# Minibinder variants against a DinB-like domain-containing protein

The target is a DinB-like domain-containing protein from the Bacteroidota/Chlorobiota group.

Target sequence: MSLKNSLISLYSDQYDVMVQWVNGCINPISEEEFKQELSPGKSTGIWILGHLVVCDDDFSEYMGKGKILYPELIELFGQGSKPVSPENYPSVSVLKDYWNKVCEKNRKVYTELNDSELDEPHALMANNEDDYFKTKKNVIVHWQLHQMYHAGQLGVLVSRAGKSKY

Starting binder: GSFFDFPFGFFPENTEEQVEFLREGIQRLAKTKDDRKVSRLLQGIMAIYFSLYDDGPDEADELAEDLLEALDQRPNFQDYAPILRYLIEN

Co-folded model of the target and the binder:
Amino acid sequence: MSLKNSLISLYSDQYDVMVQWVNGCINPISEEEFKQELSPGKSTGIWILGHLVVCDDDFSEYMGKGKILYPELIELFGQGSKPVSPENYPSVSVLKDYWNKVCEKNRKVYTELNDSELDEPHALMANNEDDYFKTKKNVIVHWQLHQMYHAGQLGVLVSRAGKSKY
Amino acid sequence: GSFFDFPFGFFPENTEEQVEFLREGIQRLAKTKDDRKVSRLLQGIMAIYFSLYDDGPDEADELAEDLLEALDQRPNFQDYAPILRYLIEN
Repeated sequence: MSLKNSLISLYSDQYDVMVQWVNGCINPISEEEFKQELSPGKSTGIWILGHLVVCDDDFSEYMGKGKILYPELIELFGQGSKPVSPENYPSVSVLKDYWNKVCEKNRKVYTELNDSELDEPHALMANNEDDYFKTKKNVIVHWQLHQMYHAGQLGVLVSRAGKSKY
Repeated sequence: GSFFDFPFGFFPENTEEQVEFLREGIQRLAKTKDDRKVSRLLQGIMAIYFSLYDDGPDEADELAEDLLEALDQRPNFQDYAPILRYLIEN
């Protein structure tokens, strides 16, 4: 299989790069540094990591290849959730474990996708003609842009914590 | 290592550095043949672009068209371009 000729293999490579970026940002940050806001009044590192966990978790359902692992986290970390005190979130080590498990699931999903299905309706499309995403390819690209956005926020956080390799 | 290596040894902290790195990154995107380097390059470009975009300076708007064109010119990234354009415009 030629990786540079398969569209899904290129998307899979991009996903792996995102995961490497996020892991490189979150490993050197202390738990206390995770509690800090990105800037005054902005998201904390804890929220950003939890948000990535929750928002990447439903990818497998949109691809029709697996269920959400952590539905109980949606209220705390989903789109539009409000900040709570750090003691009301899972610990950073627990969130890192959840992140690893969601990433493991999604890497497997990428291995199960073929280019031929990328233009098919995503698995949650049924009964919703106003669905914004439409196809599996659109879901992949939207999720990856969202991942790049929040991975970038973690890059800013690690730099401000003085943990950059420089 | 350059800014576009993993993990970044330096995340540009000010607008001027972000703009400089984005211009360089966009040029390298057009010229780099290694598919794996293109993936790392895109991750770095987008991380800095979104940081610039969130801060809201005119420089993000000025670079948006160059970035969109560079994405559209590569088969592996052309599908990102229309979606990114929609997000920028809304």

Every structure and change in binding described here is a computed prediction, with no measurement behind it.

## Helix 2 and the N-terminal loop

The binder variant p.Phe8Leu/p.Gln43Val/p.Pro75Val is predicted to bind worse than the starting design, which remains the incumbent. In helix 2, Gln43 lies against target Val17, Trp21 and Met148. The shorter valine keeps the first two and adds Gln14 and Met18, but no longer reaches Met148. Loop residue Leu8 still meets target Trp21, and position 75 has no steady partner either way. Lost reach toward Met148 may contribute, although no substitution is tested alone.

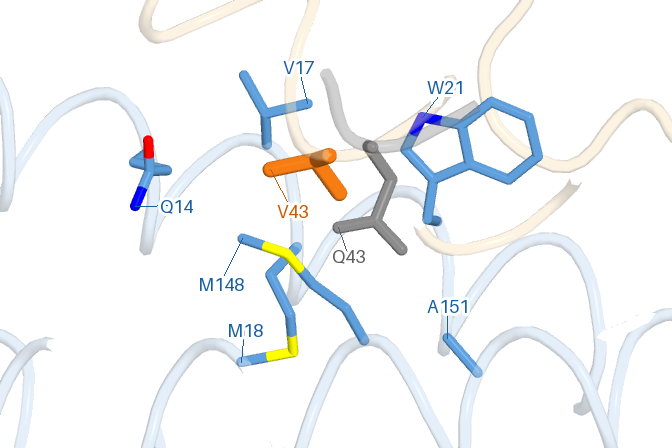
Binder p.Gln43Val, with the old side chain gray, the new one orange, and target residues including Val17, Trp21 and Met148 blue. Each close-up shows one of several predicted models, with close polar atoms joined by dashes; the discussion ignores those that don't recur across predictions.

With p.Asp35Tyr/p.Phe50Leu, the modelled interface deteriorates sharply. Both positions are in helix 2: Tyr35 finds a new partner in target Leu10, while Leu50 meets target Tyr149 without the aromatic ring of Phe50. Binder Ser39 loses its backbone hydrogen bond to target Gln14, and binder Leu42 leaves Gln14 and Met148, suggesting a less well seated helix.

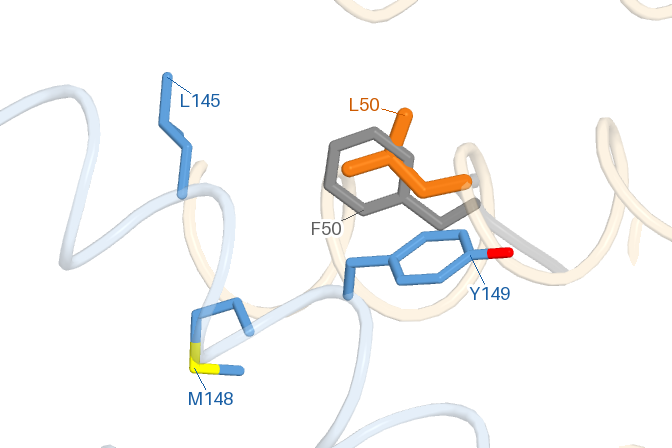
Binder p.Phe50Leu beside target Leu145, Met148 and Tyr149.

The variant p.Phe50Met/p.Ser51Ala is inferior by the score. Flexible Met50 extends beyond target Tyr149 to Gly152 and Gln153, while position 51 only grazes target Val156 before and after. Hydrogen bonds from binder Ser39 to target Gln14 and binder Asp54 to target Tyr149 disappear, which may outweigh the wider contact.

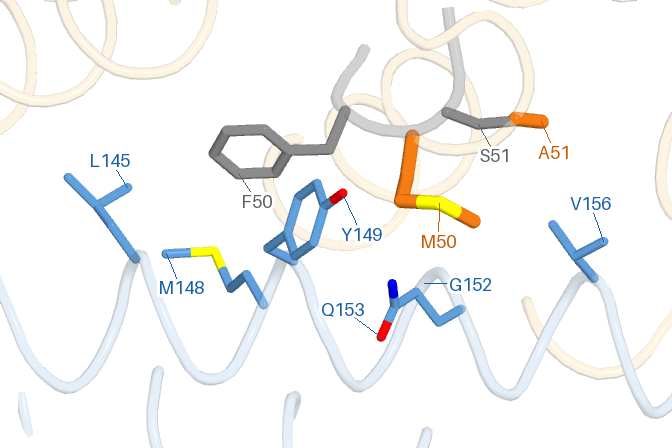
Binder p.Phe50Met/p.Ser51Ala near target Tyr149, Gly152, Gln153 and Val156.

Combining p.Phe11Leu/p.Tyr80Val is predicted to be very harmful. Loop residue Phe11 covers target Trp21, Gly155 and Val156, whereas leucine moves to Gly152 and makes a backbone hydrogen bond to Ser159. In helix 4, Tyr80 spans target Tyr11, Val141, Leu145 and Met148 and hydrogen-bonds to Gln144, but valine retains only Val141. Uncovering hydrophobic surface at both sites probably accounts for the loss.

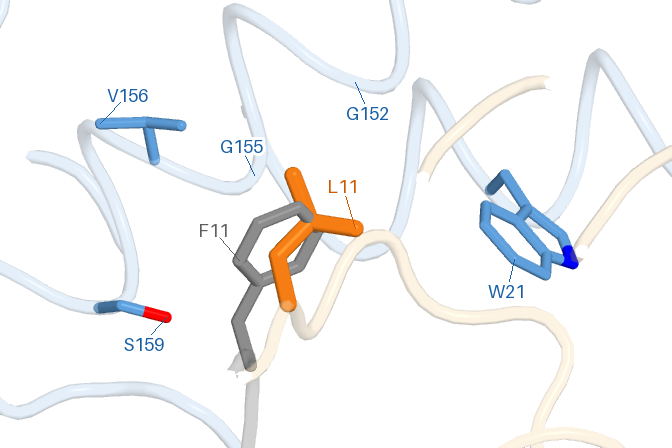
Binder p.Phe11Leu among target Trp21, Gly152, Gly155, Val156 and Ser159.

By contrast, p.Phe11Ile/p.Tyr86Phe/p.Leu87Ala is predicted to be harmless, though about level with the incumbent, which stays. Ile11 preserves the contacts with target Trp21, Gly155 and Val156 and adds a backbone hydrogen bond to Ser159. In helix 4, Phe86 loosens the contact with target Tyr132, and Ala87 gives up a marginal one with target Leu145. Position 11 apparently need not be aromatic if it covers the same patch.

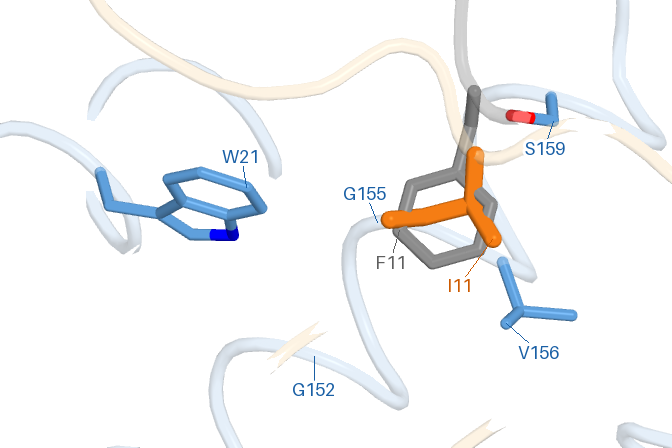
Binder p.Phe11Ile against target Trp21, Gly155, Val156 and Ser159.

## Charged and polar sites on helices 2 and 4

The variant p.Ala47Glu/p.Asp79Asn is predicted to bind much worse. Glu47 keeps alanine's contact with target Trp21 and forms a salt bridge to Lys165. Neutral Asn79 hydrogen-bonds to target Asn138, but forfeits aspartate's salt bridge to Lys137 and hydrogen bond to Tyr11. The binder shifts, and its Phe8 leaves target Trp21. Either crowding a charge against that ring or removing the original ion pair could be responsible.

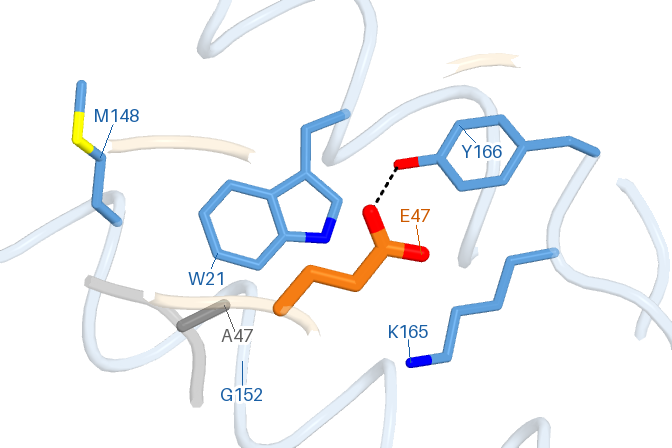
Binder p.Ala47Glu near target Trp21 and Lys165.

For p.Leu42Ala/p.Gln43Asp, the score is far inferior. The binder cannot be placed reliably, so its new contacts are unknown. In the incumbent, both helix 2 residues meet target Met148, with Leu42 also against Gln14 and Gln43 against Val17 and Trp21. Shrinking one and charging the other plausibly suits this largely nonpolar surface poorly.

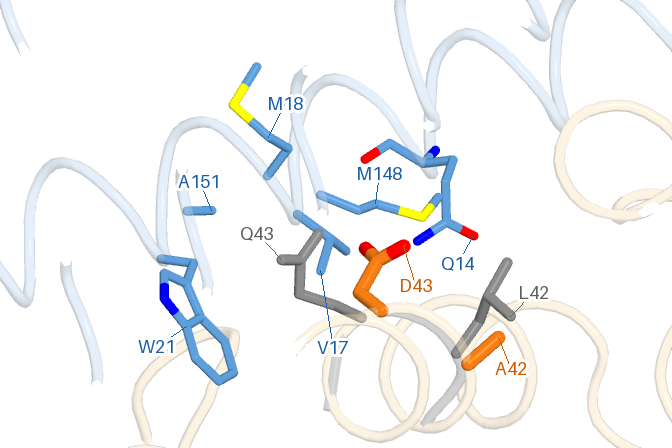
Binder p.Leu42Ala/p.Gln43Asp, laid onto the incumbent's pose, near target Gln14, Val17, Trp21 and Met148.

Predicted binding also becomes much worse with p.Ser39Asp/p.Tyr80Phe, and again the binder's position is uncertain. Aspartate replaces the small serine beside target Gln14, bringing a negative charge near target Asp13. Phenylalanine lacks the hydroxyl with which Tyr80 can hydrogen-bond to target Gln144. Either might matter, but no dependable structure distinguishes them.

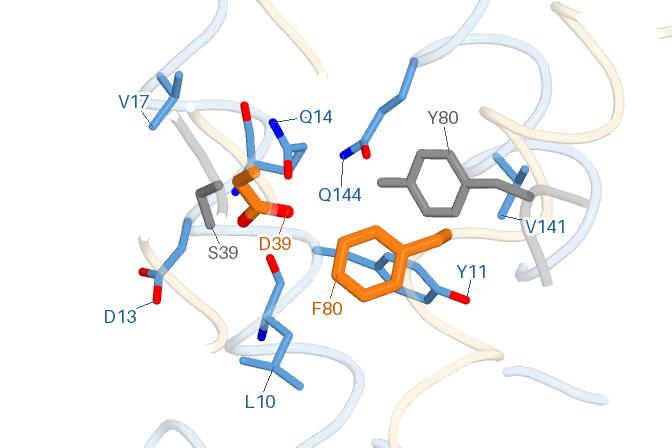
Binder p.Ser39Asp/p.Tyr80Phe, laid onto the incumbent's pose, near target Asp13, Gln14 and Gln144.

## The loops and helix 4

The modelled interface deteriorates greatly with p.Phe8Trp/p.Gly9Pro/p.Phe77Lys. The larger ring at position 8 leaves target Trp21 for Lys165. Pro9 meets target Gly24 and Cys25, where glycine only skirted Ser164, and Lys77 loses a faint contact with target Gln14. The whole binder shifts, and its Ser39 and Leu42 lose interactions with target Gln14. Proline's restricted backbone may help redirect the loop.

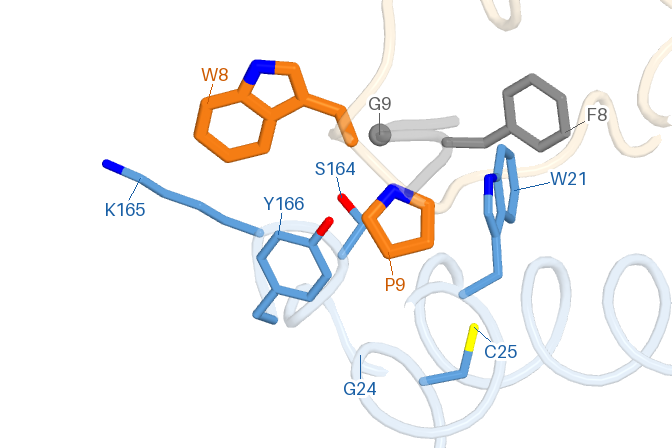
Binder p.Phe8Trp/p.Gly9Pro near target Trp21, Gly24, Cys25 and Lys165, with the old binder laid onto the new pose.

The variant p.Phe11Ser/p.Asp35Glu/p.Ile83Gly is far inferior by the score. Ser11 abandons the target's Trp21 patch and only brushes Tyr166, while Glu35 has just a glancing contact with target Leu3. In helix 4, Ile83 rests against target Val141, His142 and Leu145, which glycine can hardly reach. The binder moves, consistent with the removal of hydrophobic anchors from separate regions.

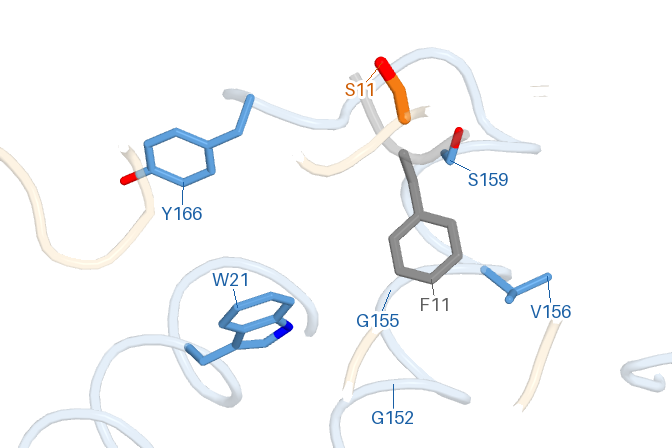
Binder p.Phe11Ser with target Trp21, Gly155, Val156 and Tyr166.

With p.Phe6Leu/p.Ile83Thr, the modelled interface improves, and this variant becomes the incumbent. Leu6 reaches target Tyr166, whereas Phe6 had no stable partner. Thr83, branched like isoleucine but smaller and more polar, keeps target Val141, His142 and Leu145. Binder Phe8 also gains target Gln20, and binder Leu87 settles against target Leu145. The benefit may come from adding contacts while preserving the helix 4 footprint, but it cannot be assigned to one substitution.

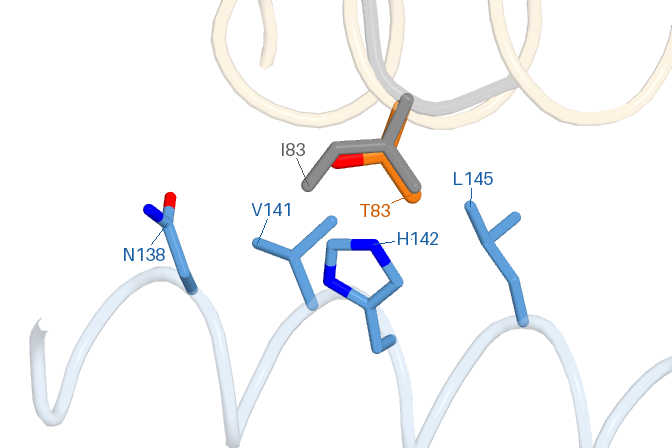
Binder p.Ile83Thr beside target Asn138, Val141, His142 and Leu145.

On this new background, p.Gly9Ala/p.Arg36Ala/p.Met46Val is predicted to be very harmful. Gly9 now makes a backbone hydrogen bond to target Ser164, but alanine sits at Gly24 and Cys25, as proline did. In helix 2, Ala36 skims target Leu10 where arginine had no steady contact, and Val46 retains target Met148. Binder Phe11 loses target Val156 and a backbone hydrogen bond to Ser159. The loop may need glycine's flexibility, though neither replacement is tested alone.

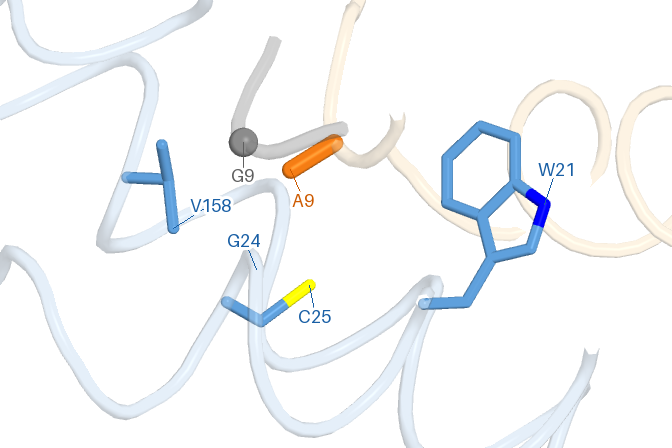
Binder p.Gly9Ala near target Trp21, Gly24, Cys25 and Val158.

The variant p.Leu42Met/p.Phe77Asp/p.Thr83Ile is predicted to bind far worse, with no trustworthy placement on the target. It alters the leucine against target Gln14 and Met148, and puts a charge where Phe77 now meets target Leu10. Isoleucine at 83 was compatible with a defined interface in the starting design, so positions 42 and 77 seem likelier causes of the disruption.

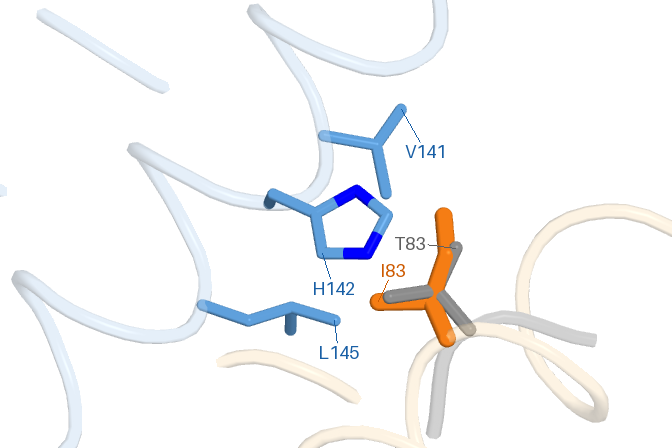
Binder p.Thr83Ile with target Val141, His142 and Leu145.

## Around target Gln14, Met148 and Tyr149

With p.Asp35Asn/p.Phe50Tyr/p.Tyr80Trp, the modelled interface deteriorates markedly. Asn35 weakens the contact that Asp35 now has with target Leu10, while Tyr50 stays against target Tyr149. Trp80 keeps target Val141 and Leu145 and reaches Gln14, but loses Tyr11, Met148 and the hydrogen bond to Gln144. Binder Ser39 also loses its backbone bond to target Gln14, perhaps because the bulky indole crowds that site.

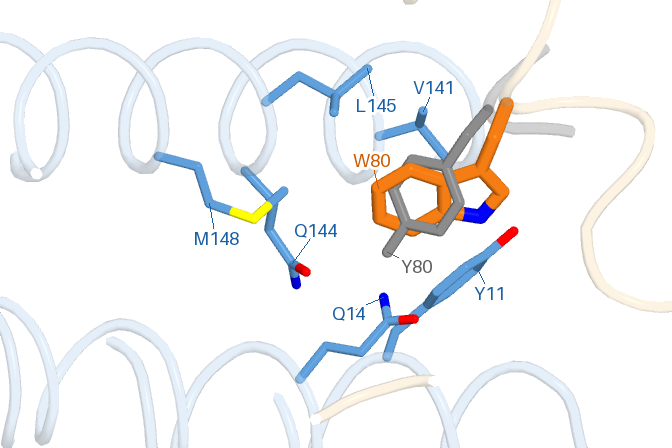
Binder p.Tyr80Trp among target Tyr11, Gln14, Val141, Gln144, Leu145 and Met148.

The score for p.Asp54Tyr/p.Leu84Asn/p.Tyr86Trp is much inferior. Loop residue Asp54 hydrogen-bonds to target Tyr149, whereas tyrosine turns toward target Leu38 and Val156 and bonds to the target's Ser39. In helix 4, position 84 remains marginal to target Leu145, and Trp86 keeps target Tyr132. The N-terminal loop loses backbone bonds to target Ser159 and Ser164. These exchanges do not clearly explain so large a drop.

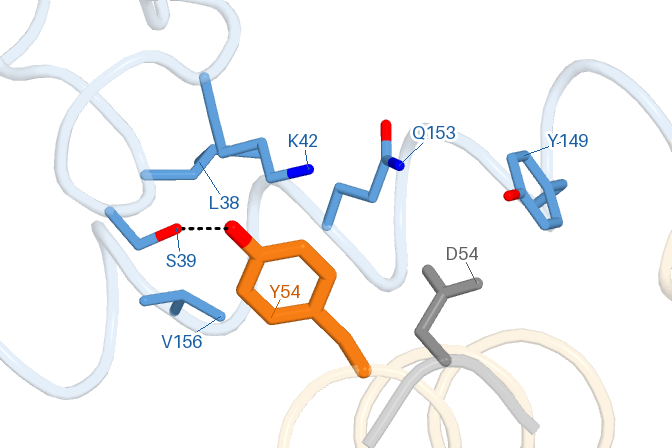
Binder p.Asp54Tyr near target Leu38, Ser39, Tyr149 and Val156.

The variant p.Phe4Tyr/p.Gln43Leu/p.Tyr80Gln is predicted to bind better and replaces the incumbent. Position 4 has no steady target contact before or after. Gln43 meets target Val17, Met18 and Trp21 in the previous design; leucine gives up Trp21 but adds Gln14 and Met148, a nonpolar reach that valine lacked. Gln80 surrenders most of tyrosine's contacts, keeping target Val141 and hydrogen-bonding to Gln14. Binder Phe11 gains target Cys25 and Val158 while losing Val156. Leu43 may cover Met148 as Gln80 satisfies a polar partner, but their contributions are not separated.

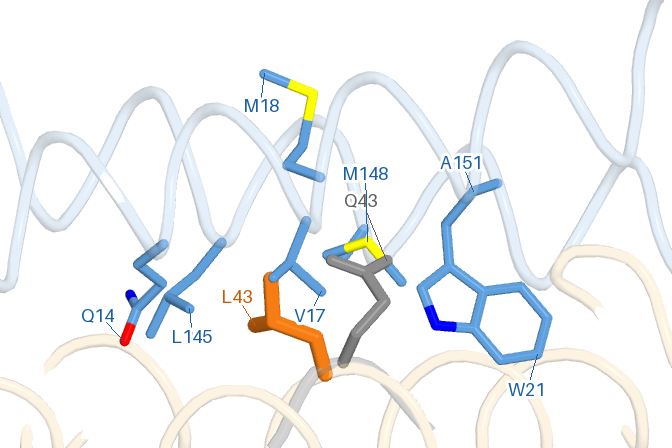
Binder p.Gln43Leu among target Gln14, Val17, Met18, Trp21 and Met148.

## The resulting interface

The best design overall carries p.Phe4Tyr/p.Phe6Leu/p.Gln43Leu/p.Tyr80Gln/p.Ile83Thr. It is superior to the starting binder by the score, and its interface is predicted with confidence.

Best sequence: GSFYDLPFGFFPENTEEQVEFLREGIQRLAKTKDDRKVSRLLLGIMAIYFSLYDDGPDEADELAEDLLEALDQRPNFQDQAPTLRYLIEN

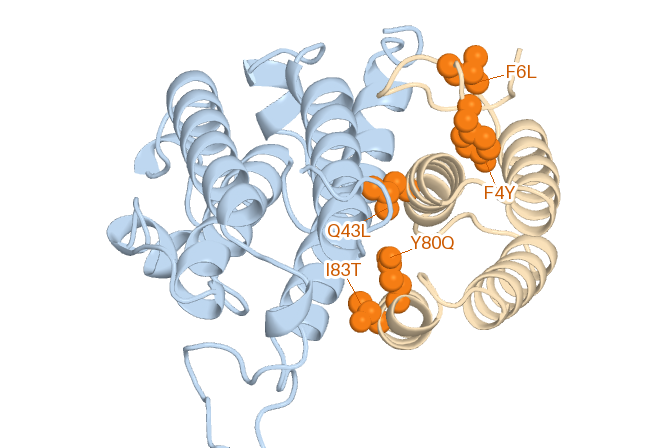
The whole complex, with the target pale blue, the binder pale orange, and side chains that differ from the start as orange spheres.

The predictions favor hydrophobic cover around target Trp21, supplied by binder Phe8, Phe11 and a small Ala47. Isoleucine appears tolerable at position 11, and the loop does best with glycine at 9. Along helix 2, they favor small Ser39 hydrogen-bonding to target Gln14, Leu43 spanning target Val17, Met18 and Met148, Met46 against target Leu145 and Met148, and Phe50 against target Tyr149.

On the other side of the interface, they favor binder Phe77 against target Leu10, acidic Asp79 paired with target Lys137, and Gln80 bonding to target Gln14, at least alongside Leu43. Position 83 suits a branched side chain against target Val141, His142 and Leu145, with threonine in the best design.

Since every variant combines substitutions, the warnings are provisional. The models argue against new charges at binder positions 39, 43, 47 and 77, against stripping the side chains at 11 and 83, and against replacing Gly9, Leu42 or Phe50. Extra contacts often fail to compensate when helix 2 loses its hold on target Gln14.